Biochemist: The target is an LptE family protein: MEKLKNTILKTKSFVTTTPGTRFSYLLIAACLLSSSSCTLKFSGASLNPDMKTVSVQYFPNNAALVQPQLSQSLTEALKERLIGETGLSLVEQNGDLRFEGAITNYAVTPVAIQQDETAAMNRLTVTIHVKFINNVDEKLSYESNFMRYEDYASTSDLAAVEDQLIKSINEQLVEDIFNKAVVNW

The starting binder is: PEITEEQFKALMREMEPYMTSKERRIMSRVYLVAFGGNYSEEEYEEAKRTFMETLAKLLERALAAQ

The predicted pose of the binder on its target:
């Protein structure tokens, strides 16, 4: 409480002495923090309340280099994010929100070349194609490619680190898919 | 006080440089609860508390980054 009041006072002083459009958002933030959470209200245009179900189609691996668990891991990670972070119910097909796609690239390339012309790092890159269909508000639908990568030491064997890298890459890809479909700021 | 969806998004865009990855996921959840139709009154009240706590941290970082 005391720290919050001090922060609000510093913000109000800063806004009054610093011209520019940026301080309007800081003023908005300070005004919000002056109130209790009990009086705060979120209003205006909302997500459509008719959006209740989601379906996620299995993401086949169409990449030339095949990693056997990548499709299953990506598909399940997306389902887990959607169920765990939204109030939507998972259905097998034809959900109000529908995700389809494929893994289109899975590749390792050298990066950070040293003076002896060897790579210090290797980069594992995963590219996916995603088609998202919002059956309640079709303007929110999209079809996009997403690409994420992780670098690892060139002295490491890919087989030894691959599961960790795939987990990290899938988390980033799922965040991209989710944010574009549901949050989008 | 009252915040619209568009004001919320604008505020998040301004605060994004000060967010950790975890805080960004927290505010994504707040957004869905605040402006979605599928959440309980308890979840809505928790989202309000979480928003205020997280926003205070972000504002403190923004001021410190001056």
């Amino acid at each position: 409480m005391e720290k919050l009041k001090n922060t609000i006072l510093k913000t109000k002083s800063f806004v009054t002495t610093t011209p520019g459009t940026r301080f309007s958002y800081l003023l908005i933030a300070a005004c919000l923090l002056s109130s209790s959470s009990c009086t705060l209200k979120f209003s205006g245009a909302s997500l459509n309340p008719d959006m209740k179900t989601v379906s996620v189609q299995y993401f086949p691996n169409n990449a030339a280099l095949v990693q056997p668990q990548l499709s299953q891991s990506l598909t399940e990670a997306l389902k887990e994010r959607l169920i765990g972070e939204t109030g939507l119910s998972l259905v097998e097909q034809n959900g109000d929100l529908r995700f389809e796609g494929a893994i289109t690239n899975y590749a390792v390339t050298p990066v950070a070349i040293q003076q002896d012309e060897t790579a210090a790092m290797n980069r594992l890159t995963v590219t996916i194609h995603v088609k998202f269909i919002n059956n309640v508000d079709e303007k929110l639908s999209y079809e996009s490619n997403f690409m994420r990568y992780e670098d690892y030491a060139s002295t490491s064997d890919l087989a030894a680190v691959e599961d960790q890298l795939i987990k990290s890459i899938n988390e980033q890809l799922v965040e991209d898919i989710f944010n574009k479909a549901v949050v989008n700021w | 006080p009252e915040i619209t969806e568009e004001q919320f998004k604008a505020l998040m865009r301004e605060m994004e440089p000060y967010m950790t990855s975890k805080e960004r996921r927290i505010m994504s959840r707040v957004y869905l609860v605040a402006f979605g139709g599928n959440y309980s009154e308890e979840e809505y009240e928790e989202a309000k508390r979480t928003f205020m706590e997280t926003l205070a941290k972000l504002l403190e970082r923004a001021l410190a980054a001056q």

Structural biologist: However plausible, the structures and binding effects here are all computed, not measured.

Biochemist: The first round makes E14T, A56R and E60T in the binder. E14 salt-bridges target R22 and touches its Y25, A56 meets target L33, and E60 grazes target T7. Are these mutations expected to enhance or reduce affinity?

Structural biologist: Expected to do neither, so the starting design remains the incumbent. Target Y25 and L33 stay in contact, while the salt bridge disappears, suggesting it is dispensable.

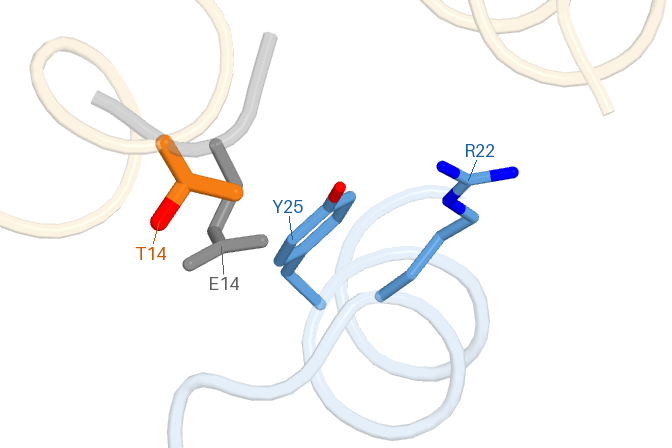
E14T beside target R22 and Y25, with the old side chain gray, the new one orange and target residues blue. Each close-up shows one of several predicted models, with close polar atoms joined by dashes; the text follows the consensus of the predictions, so the two can differ.

Biochemist: Binder E5 hydrogen-bonds to target S43, M12 touches target W185, and K48 and F51 contact target L40 and F42. Does the binder bind better with E5N, M12H, K48Y and F51Y?

Structural biologist: No, it is predicted worse, and cannot be placed reliably. Losing K48's hydrogen bonds to the target backbone may contribute.

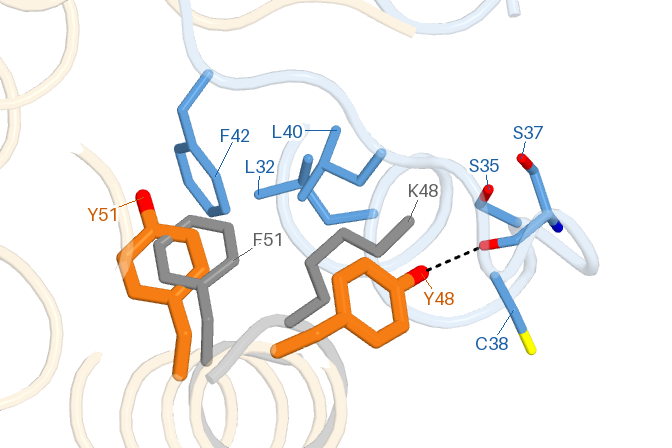
K48Y and F51Y near target S37, L40 and F42.

Biochemist: Suppose L11K, L32R, Y39F and Y44H are introduced. L11 grazes target Y25, and the others contact target F178, T86 and F42, respectively. What happens to binding?

Structural biologist: It is predicted to weaken, with no dependable pose. Putting charges near hydrophobic surfaces is a possible cause.

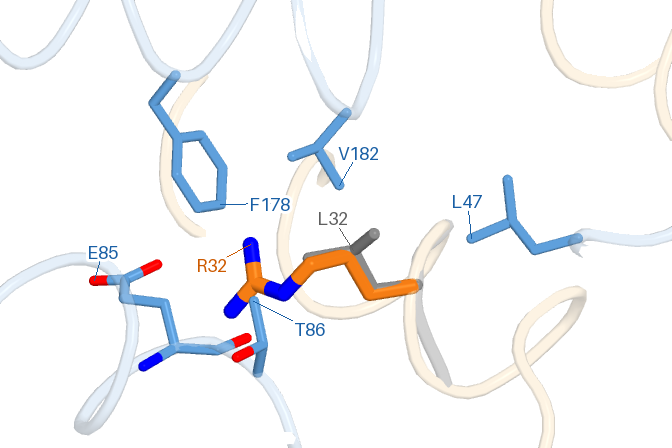
L32R, overlaid on the earlier pose, near target F178 and V182.

Biochemist: Binder E5 pairs with target S43's backbone, while M52, A56 and L59 all touch target L33. Is the E5I, M52R, A56T, L59F variant predicted to be the better binder?

Structural biologist: Yes, predicted better, and it becomes the incumbent. I5 keeps the pairing and adds target S46, T56 only brushes target L33, and F59 meets target L26. R52 hydrogen-bonds to the backbone of target L32, L33 and S35, plausibly capping that helix, though no mutation can take sole credit.

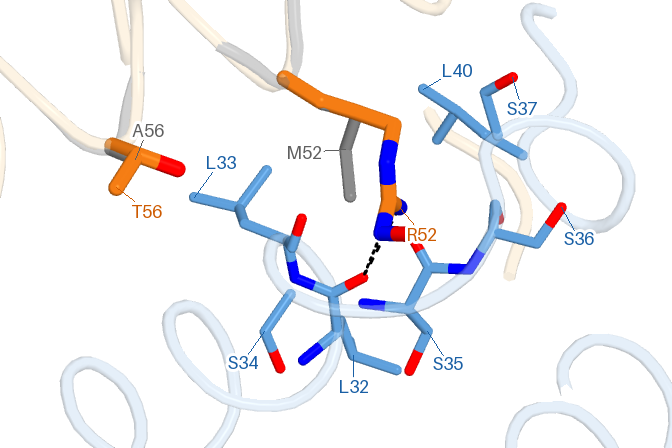
M52R and A56T near target L32, L33 and S35, with the old binder overlaid on the new pose.

Biochemist: Binder K9 touches target W185, R25 target E175, and L32 target F178, while K48 hydrogen-bonds to the target backbone. With K9A, R25P, L32A and K48L, is binding tightened or loosened?

Structural biologist: Greatly loosened, by the look of the prediction, and the pose is uncertain. Proline may disrupt the binder's second helix, and leucine cannot replace lysine's hydrogen bonds.

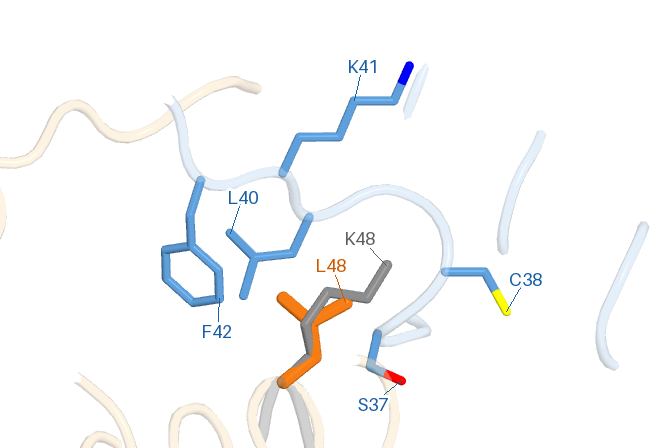
K48L, overlaid on the earlier pose, near target S37, L40 and F42.

Biochemist: Binder S21 has no consistent target contact. Is S21L expected to enhance or reduce affinity?

Structural biologist: Expected to enhance it, so it carries forward. L21 lies against target E171, Q172 and E175, probably using the carbon stems of these polar side chains as a packing surface.

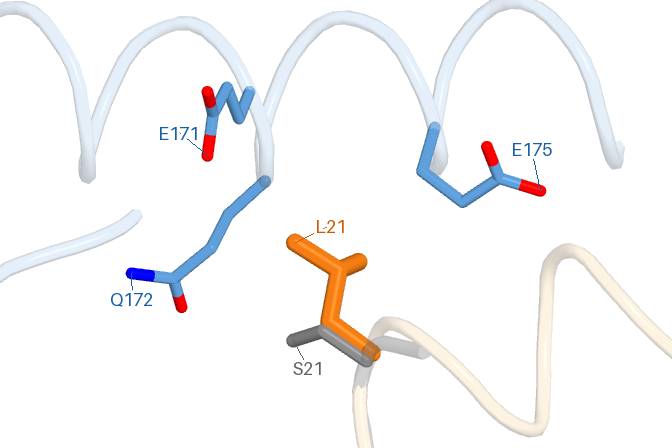
S21L near target E171, Q172 and E175, with the old binder overlaid on the new pose.

Biochemist: Binder L32, on the second helix, now only skims target L47, F178 and V182. Does the binder bind better with L32F?

Structural biologist: No, it is predicted worse. The ring engages those residues, but binder K9 loses its hydrogen bond to target V183. The extra bulk may shift the binder at other contacts' expense.

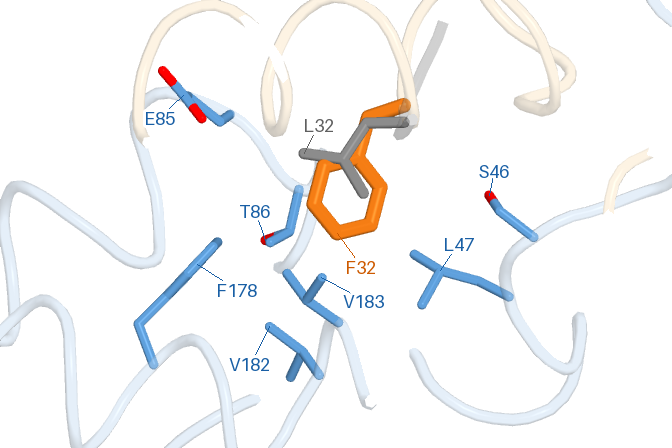
L32F among target L47, F178, V182 and V183.

Biochemist: Suppose I3L, F8W and R25K are introduced. I3 and F8 touch target F42, while R25 salt-bridges target E175 near the target's like-charged R81. What happens to binding?

Structural biologist: It is predicted to improve, and all three are kept. L3 retains the strand pairing, W8 spans target F42 and W185, and K25 rests on target E175. Broader aromatic packing and less repulsion could both help.

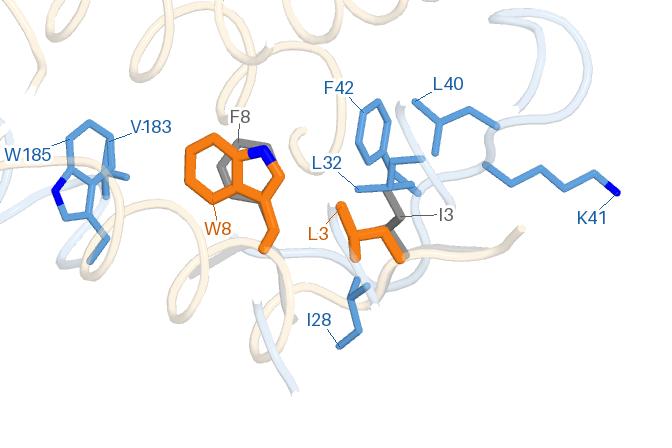
I3L and F8W near target L32, F42 and W185.

Biochemist: Binder M12, on the first helix, lies against target W185. Is the M12I variant predicted to be the better binder?

Structural biologist: No, predicted far worse. I12 still touches that tryptophan, but binder M19 no longer does. Perhaps a branched side chain fits around the ring less well than flexible methionine.

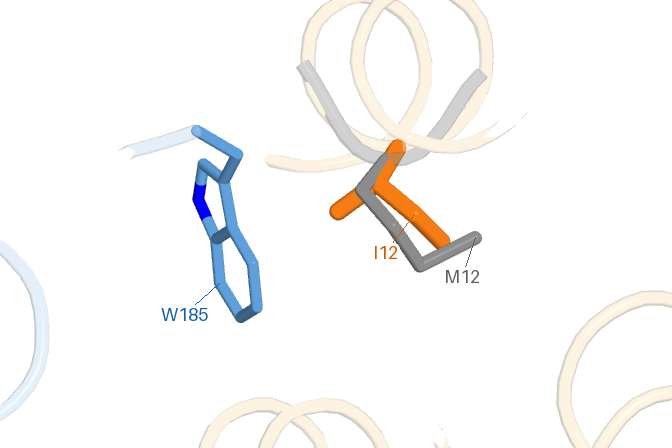
M12I beside target W185.

Biochemist: Binder L3 pairs with target K41 and S43, L21 meets target E171, Q172 and E175, and F35 touches target F42. With L3F, L21V and F35M, is binding tightened or loosened?

Structural biologist: Seemingly neither in the prediction, so the incumbent stays. F3 reaches target I28, V21 loses target E175, and M35 adds target L47. New packing may offset the backbone hydrogen bonds that disappear.

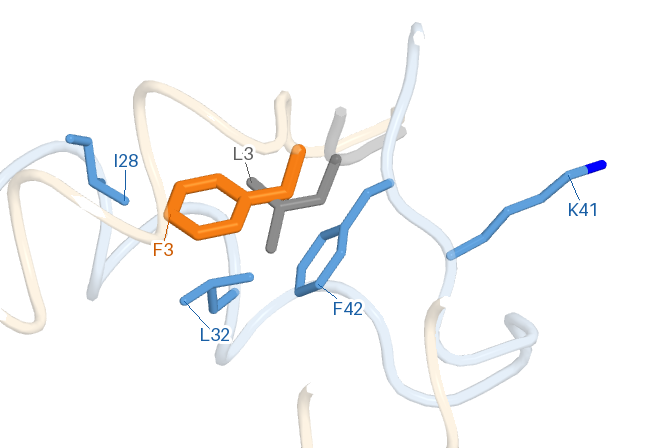
L3F near target I28, L32 and F42.

Biochemist: Binder E16 hydrogen-bonds to target W185, T50 has no regular partner, and T56 touches target T7. Are E16L, T50S and T56A expected to enhance or reduce affinity?

Structural biologist: Expected to reduce it sharply. L16 and A56 hardly reach the target, and binder K9 and R13 lose hydrogen bonds to target N184 and W185. Disruption of that polar network is a likely cause.

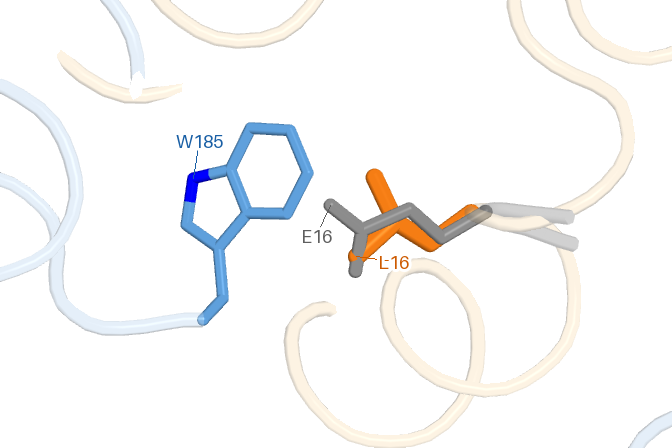
E16L beside target W185.

Biochemist: Binder W8 spans target F42 and W185, S28 hydrogen-bonds to target E175, and F59 covers target L26, A29 and L33. Does the binder bind better with W8F, S28A and F59L?

Structural biologist: No, it is predicted worse. F8 loses target F42, A28 loses the hydrogen bond, and L59 trades target L26 for T7. Hydrogen bonds to target W185 also vanish, so several losses may add up.

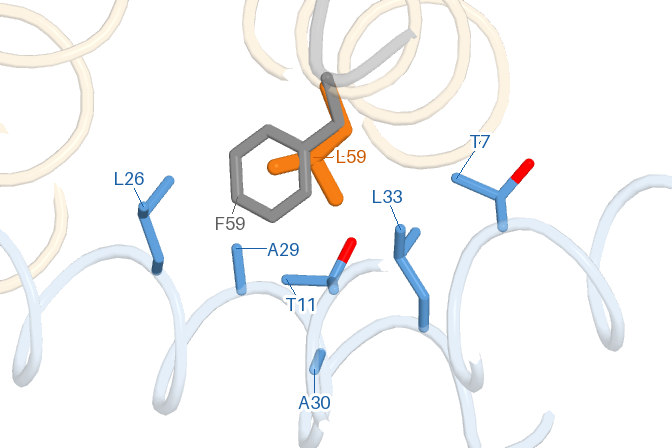
F59L near target T7, L26, A29 and L33.

Biochemist: Suppose F35H is introduced. F35 rests on target F42 and S43, and its backbone bonds to target S46. What happens to binding?

Structural biologist: It is predicted to weaken greatly. H35 keeps target F42 and bonds to target A45 instead, while binder P1 and E2 lose hydrogen bonds. A polar ring probably suits this site poorly, since nonpolar methionine seems tolerated.

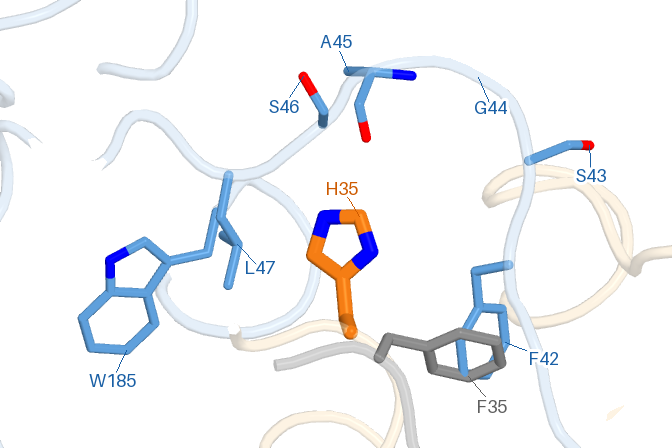
F35H near target F42, A45, S46 and L47.

Biochemist: Binder A10, E16, A34 and F59 contact target Y25, W185, F42 and L26, respectively. Is the A10K, E16R, A34L, F59L variant predicted to be the better binder?

Structural biologist: No, predicted far worse. Each position keeps that partner, and K10 adds a hydrogen bond, but binder K9 loses its bonds to target V183 and N184. Replacing E16 may again disturb that network, though it is never changed alone.

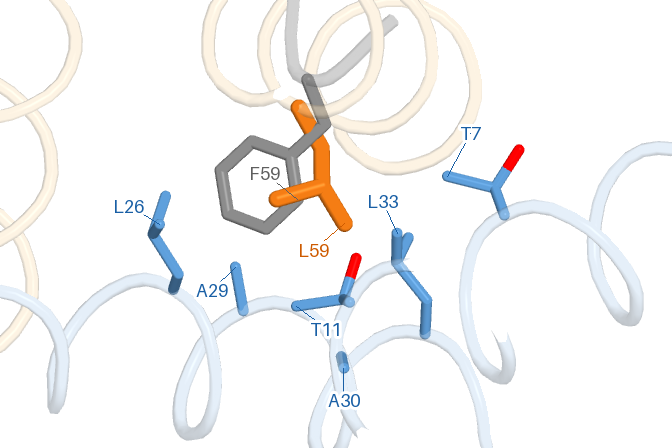
F59L near target T7, T11, L26 and A29.

Biochemist: Binder R29, on the second helix, just brushes target E85. With R29W, is binding tightened or loosened?

Structural biologist: Tightened, by the look of the prediction, giving a new incumbent. W29 settles against target E85, its broad ring presumably covering the glutamate's carbon stem.

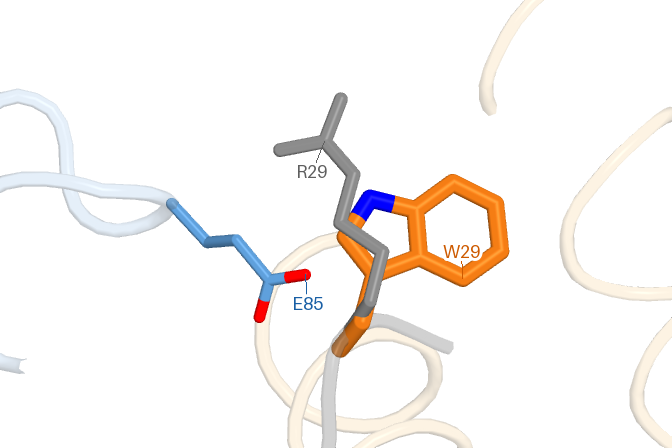
R29W beside target E85.

Biochemist: Binder L63, on the third helix, touches target F14. Is L63F expected to enhance or reduce affinity?

Structural biologist: Expected to do neither, so leucine stays. F63 meets target K10 instead, apparently an even exchange.

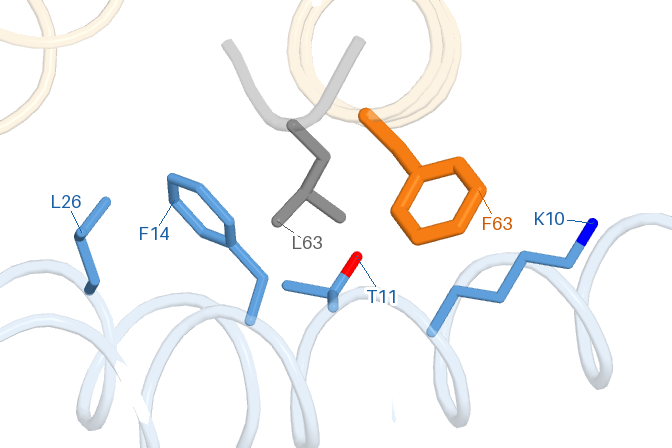
L63F near target K10 and F14.

Biochemist: Which design is best overall?

Structural biologist: The one carrying I3L, E5I, F8W, S21L, R25K, R29W, M52R, A56T and L59F, predicted to bind far better than the start: PELTIEQWKALMREMEPYMTLKERKIMSWVYLVAFGGNYSEEEYEEAKRTFRETLTKLFERALAAQ

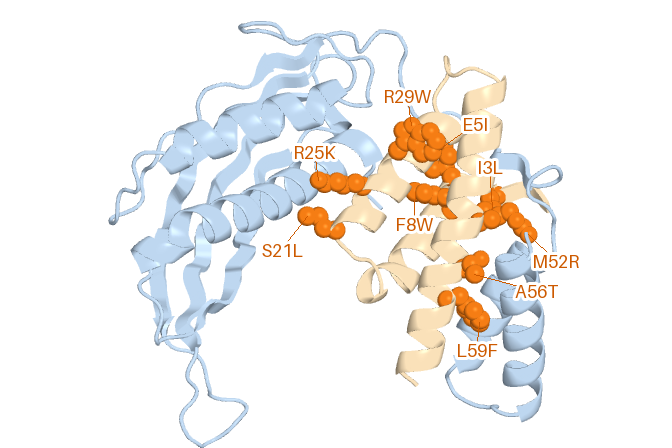
The final complex, with the target pale blue, the binder pale orange and mutated side chains as orange spheres.

Biochemist: What does this target want from a binder?

Structural biologist: The predictions favor a short strand pairing with target K41 and S43, and hydrophobic binder residues L3, W8, F35 and F51 around target F42. Target W185 is best held by binder W8 and flexible M12, with K9, R13 and E16 supplying nearby hydrogen bonds. Binder K48 and R52 offer long donors to the target backbone, while nonpolar L21 and W29 cover target glutamates.

They disfavor isoleucine at binder position 12, phenylalanine at 32 and histidine at 35. Replacing E16 or K48 also looks risky, though that evidence comes only from combined mutations.